User: The target is a transglutaminase-like domain-containing protein from the Parcubacteria group.

Target sequence: MIKSQIEPTVEIKELVKDVKSPITFDSLIQIRDLMYVKIIFRPYDDSTREQEKAIRWKRTAGEILRDGYVYSEKACTDLTVLYIALCQALGLETSFVKVKNGERVHSIAEIKLDDGWYIFDIFRKNIPVKGLITPDAPFAGWQLWQKGRDAWDIGLTSFDDINKIII

Starting minibinder: QSTPADQAEFARVVKAVVDELRRMGEKDPKFRDLAIDVMEDMSHVSPDDFREATAELRERLRRAREAAQ

Predicted starting complex, target first:
Amino acid sequence: MIKSQIEPTVEIKELVKDVKSPITFDSLIQIRDLMYVKIIFRPYDDSTREQEKAIRWKRTAGEILRDGYVYSEKACTDLTVLYIALCQALGLETSFVKVKNGERVHSIAEIKLDDGWYIFDIFRKNIPVKGLITPDAPFAGWQLWQKGRDAWDIGLTSFDDINKIII
Amino acid sequence: QSTPADQAEFARVVKAVVDELRRMGEKDPKFRDLAIDVMEDMSHVSPDDFREATAELRERLRRAREAAQ
């Protein structure tokens, strides 16, 4: 059985049940705010590194939401996976986007609304930006590495897979 | 627009620290994990904070080298 990392579970659908159609720019921010209400940020340090390493990129969106935590606000992939699944529960077309800038790496969502695609770095207080990240159109210095349905779709399934991005 | 000198120094130090932590990781996998931490942590640094982030990177490497002794 091939399992989707972003399949909307009952809990994921419940979290966004009150988001009203039509889905707009403001709705994208609402969805992020709903996600952050449910997710506790556990410390990421020497005492938690092995525990985070054991689950890095291994959880589905449903598992992330059910667990109710990520390790630090720096866990951009887990949050992006959950965010995309929440958008998918609303019937939105999405992409998971892995990007790099030198040795730095990051995960970003792309969501299609009625008026076009939006780039959304859902971390902290960022806002959606109309457009797509392409090889010819980087976003805020971030160069496209790969896009897919989710992190698993682009070969990111465990801690060590990050090394694939930098070469 | 960014501050080109600060951005260039930040980029150089990120690379130097990642490269050194990877080299140290040939003997102890913990340092490979620390290299990955740098690669992701520095993703969220705003241009206004490049100087502070560069100083933090140097401190991380100093602590890693002490731990390796």

Reply: All structures and outcomes here are computed, so the verdicts describe modelled interfaces untested by experiment.

User: What does D33S do to the binder?

Reply: It is predicted to be strongly deleterious. D33, on the binder's second helix, forms a salt bridge with target K53 and rests against F159, despite the like charges of target E50 and D160 nearby. Serine yields no reliable pose, perhaps because it cannot form that bridge.

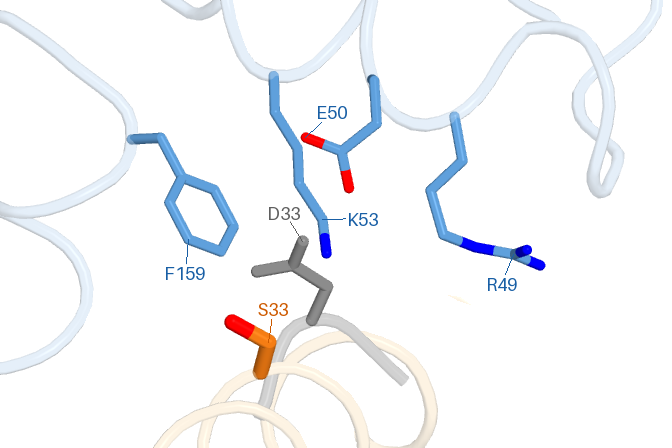
D33S, with the old side chain gray, the new one orange, and target R49, E50, K53 and F159 blue. The close-ups each come from a single predicted structure, whose polar contacts are dashed; some don't hold up in repeat predictions, and the text doesn't count them.

User: And D33Q?

Reply: This too is predicted to be strongly deleterious, with no dependable pose. Glutamine is longer than serine but also uncharged, suggesting that the charge facing target K53 matters. The starting design remains the current lead.

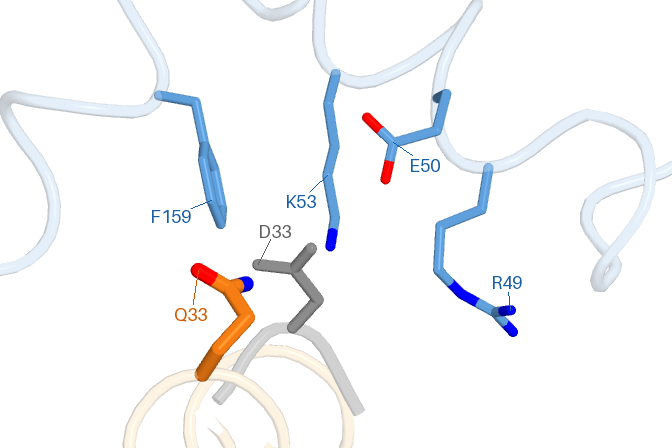
D33Q beside target E50, K53 and F159.

User: What about D41S+M42E?

Reply: The pair is predicted to be strongly beneficial and becomes the current lead. Binder loop residue 41 trades a salt bridge with target K74 for a hydrogen bond to E73. On the third helix, M42 lay against target R104, whereas E42 hydrogen-bonds to the backbone of target E73, A75 and C76 and packs against F123. Backbone amides suit a carboxylate, so this may anchor the binder, though neither mutation is tested alone.

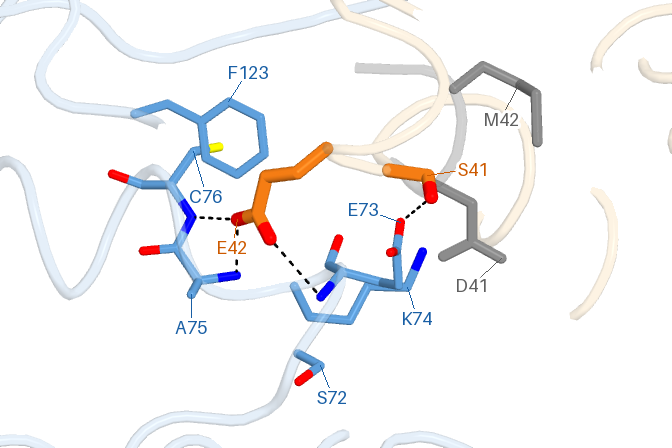
D41S+M42E with target E73, K74, A75, C76 and F123.

User: How does S43Y+V45Y fare on that background?

Reply: It is predicted to be deleterious. Binder S43 hydrogen-bonds to target E73, which tyrosine merely leans on. Binder Y45 keeps valine's contact with target W142 and adds a backbone hydrogen bond to R104, but loses H106. Binder S41 and E42 also lose bonds to E73, so the bulky rings may disturb that polar network.

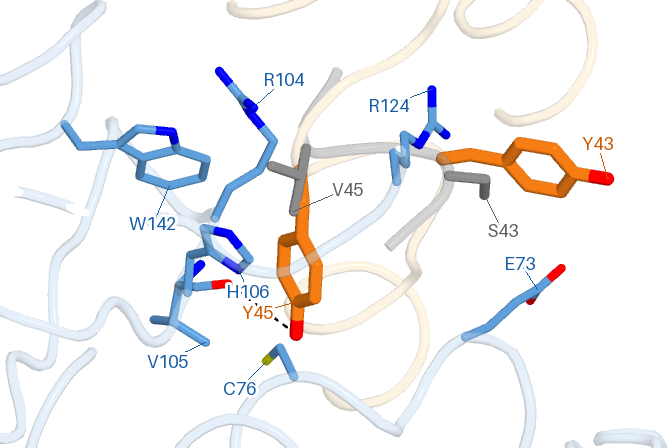
S43Y+V45Y with target E73, R104, H106 and W142.

User: What does V45I do?

Reply: The prediction is deleterious. Valine nestles against target H106 and W142, while isoleucine only grazes N126. The pose shifts, bringing binder S41 against W142, so the site may have little room for a larger side chain.

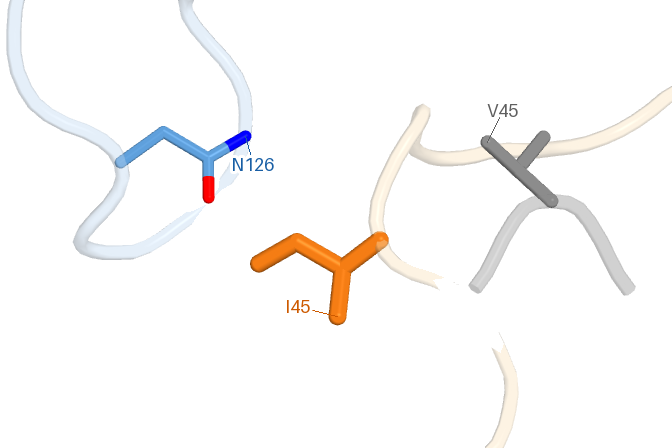
V45I near target N126.

User: And S46H?

Reply: Histidine here is predicted to be deleterious. Binder S46 makes a backbone hydrogen bond to target R124, but H46 finds no lasting partner in this candidate. Binder S41 and E42 also lose hydrogen bonds to target E73.

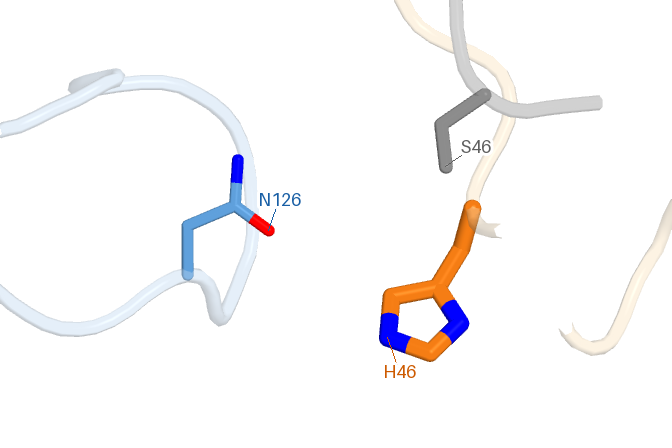
S46H near target N126.

User: What happens with E40D+S41D+V45A?

Reply: This candidate is predicted to be neutral, so the current lead stays. Binder position 40 switches its salt bridge from target K98 to R56, and D41 bridges to target K74 instead of hydrogen-bonding to E73. Binder A45 retains target W142 but loses H106. These gains and losses may cancel.

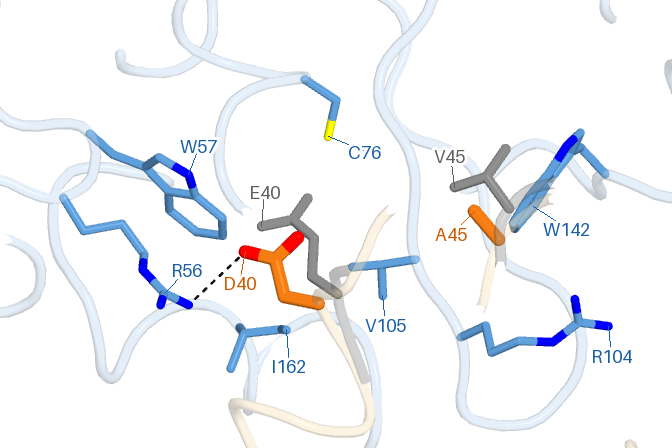
E40D and V45A with target R56, V105, W142 and I162.

User: How about V18Y+E40Q+E42T?

Reply: It is predicted to be strongly deleterious, and no credible pose emerges. In the current lead, first-helix V18 touches target E103, E40 pairs with target K98, and E42 grips the target backbone around A75. Removing both acids is a plausible cause, but the tyrosine could contribute.

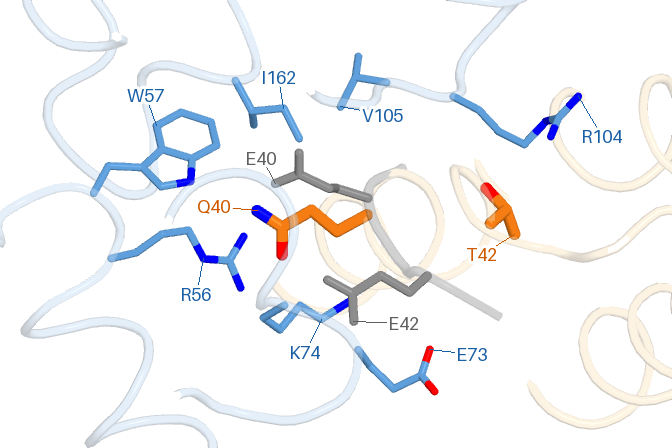
V18Y+E40Q+E42T, showing positions 40 and 42 with target R56, E73 and K74.

User: And E40Q+E42A+D48N?

Reply: Again the prediction is strongly deleterious, without a trustworthy pose. The same two acids disappear, along with binder D48, a loop residue that forms a salt bridge with target R124. Charge probably matters here, though no single mutation can be blamed.

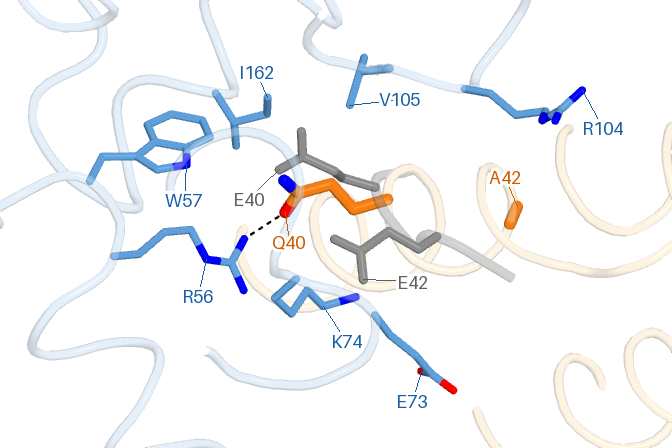
E40Q and E42A with target R56, E73 and K74.

User: What does L34P do?

Reply: Proline is predicted to be strongly deleterious, leaving no reliable pose. Binder L34 only brushes target R49, so lost contact explains little. More likely, proline distorts the second helix, which carries D33 and D37.

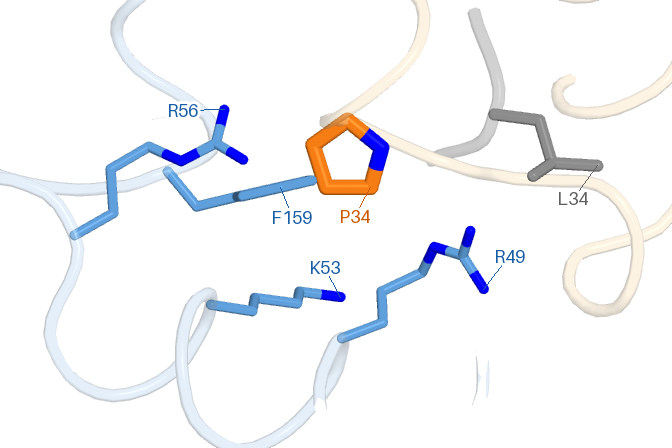
L34P near target R49, K53 and F159.

User: What about S43N?

Reply: It is predicted to be strongly deleterious. Serine's hydrogen bonds to target E73 give way to a glancing contact with R104, and binder S41 and E42 lose bonds to E73 too. Asparagine is also polar, so serine's size and geometry seem important.

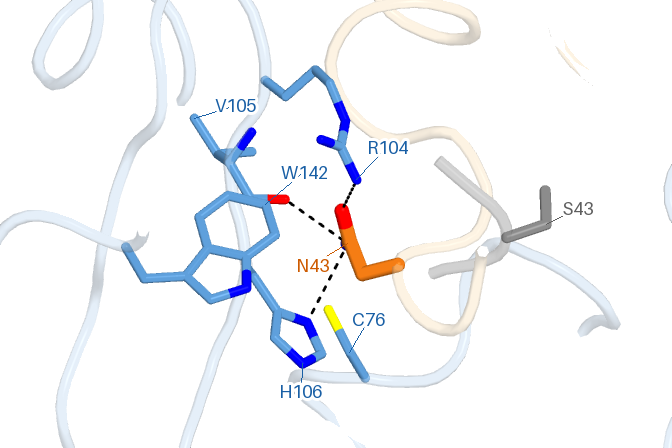
S43N with target C76, R104 and V105.

User: How does V18L+S41K+H44E fare?

Reply: The combination is predicted to be strongly deleterious, with no convincing pose. It alters residues that touch target E103, hydrogen-bond to E73 and make a backbone bond to R104, respectively. Binder K41 might be repelled by target K74, but the contacts cannot settle the cause.

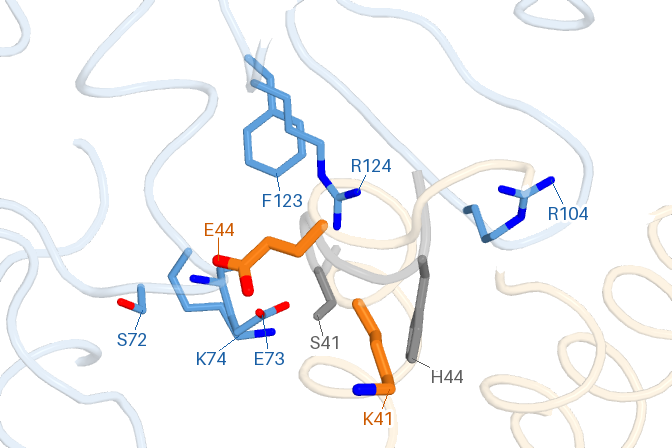
S41K and H44E with target E73, K74 and R104.

User: And R22K+H44F+S46H?

Reply: This candidate is predicted to be beneficial and becomes the current lead. Binder K22 preserves arginine's salt bridge with target E103 and adds a hydrogen bond to the backbone of I166. Binder F44 keeps the backbone bond to target R104. In place of serine's bond to target R124, H46 hydrogen-bonds to target H106 and D121 and packs against F123. Since S46H alone is deleterious, its value apparently depends on the accompanying mutations.

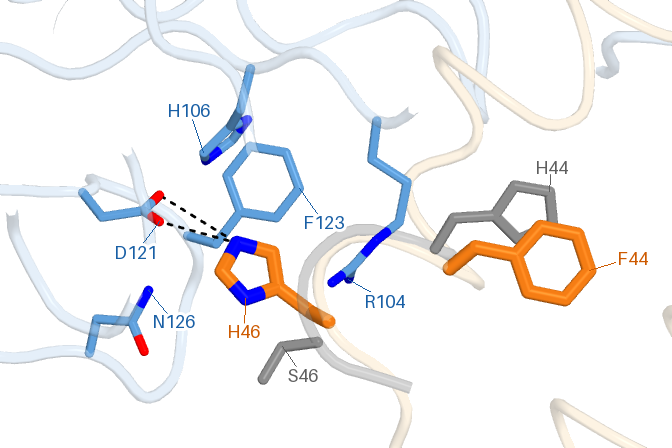
H44F and S46H with target R104, H106, D121 and F123.

User: What does P47A add to that?

Reply: It is predicted to be beneficial and is carried into the current lead. Neither proline nor alanine at this binder loop position holds a steady target contact. Elsewhere, binder I36 and E40 gain backbone hydrogen bonds to target K74, and E40 moves its salt bridge from K74 to K98. A more flexible loop may let the interface settle.

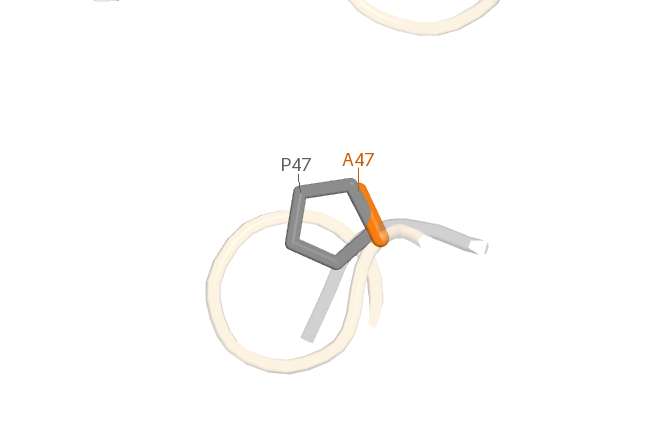
P47A, with no target residue close enough to draw.

User: What about V18T+D33F+S43I?

Reply: The prediction is strongly deleterious. Binder T18 still touches target E103. Binder F33 packs against target K53 and F159 but forfeits the salt bridge, and I43 contacts target E73 without serine's hydrogen bonds. Both losses echo earlier candidates, though their shares cannot be separated.

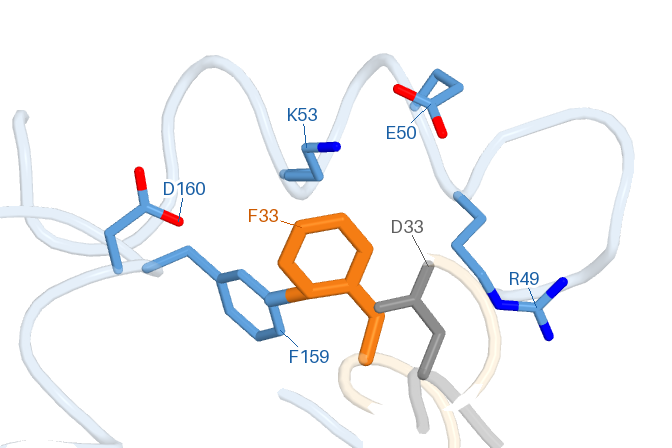
D33F with target R49, E50, K53 and F159.

User: And M39F?

Reply: Phenylalanine is predicted to be strongly deleterious. Like methionine at this second-helix position, it packs against target E103 and I166 and shares a backbone hydrogen bond with V105, so its own contacts do not explain the drop. The rigid ring may displace neighbours, as binder V14 leaves target R104 and binder I36 loses its bond to target K74.

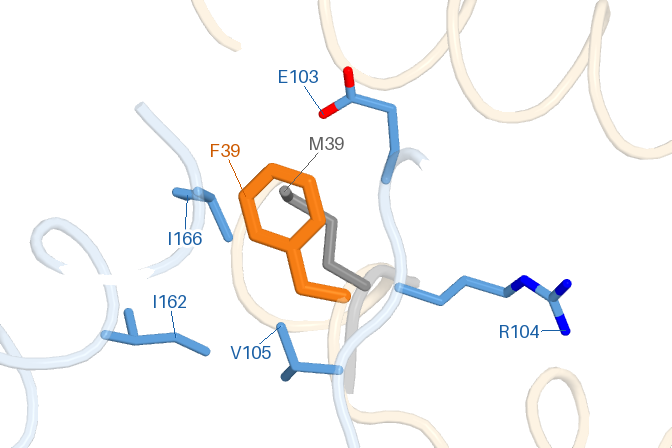
M39F with target E103, V105 and I166.

User: Which design is best overall?

Reply: The design carrying R22K+D41S+M42E+H44F+S46H+P47A has a confidently modelled interface, predicted to be far better than the starting one.

Its sequence: QSTPADQAEFARVVKAVVDELKRMGEKDPKFRDLAIDVMESESFVHADDFREATAELRERLRRAREAAQ

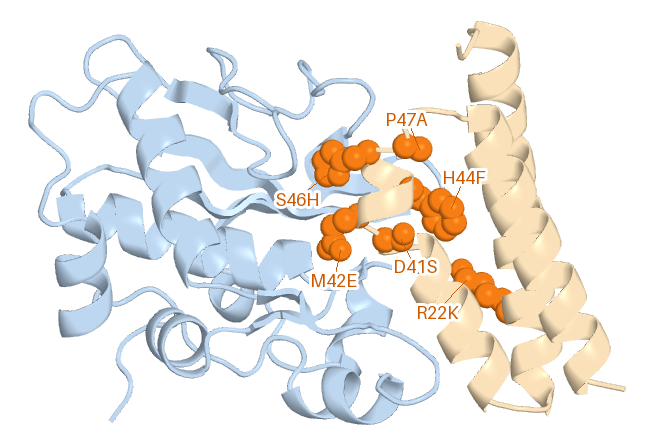
The final complex, with the target pale blue, the binder pale orange and side chains differing from the start as orange spheres.

User: What does this target want from a binder?

Reply: The predictions favor acids facing its basic residues: binder D33 against target K53, D37 against R49 and K74, and position 40 against R56 or K98. At the centre, they favor binder E42 bonded to the target backbone from E73 to C76, with a small serine at 43 meeting target E73. Binder position 41 appears to accept serine or aspartate.

Nonpolar contacts come from binder I36 on target F159, I162 and I166, a flexible M39 near target I166, and a compact residue at 45 beside target W142. Binder K22 pairs with target E103. Histidine at binder position 46, reaching target D121 and F123, is favored alongside K22 and F44, and alanine is preferred to proline at 47.

The predictions argue against removing the charge at binder position 33, neutralizing 40 and 42 together, enlarging 39, 43 or 45, and putting proline at 34 in the second helix.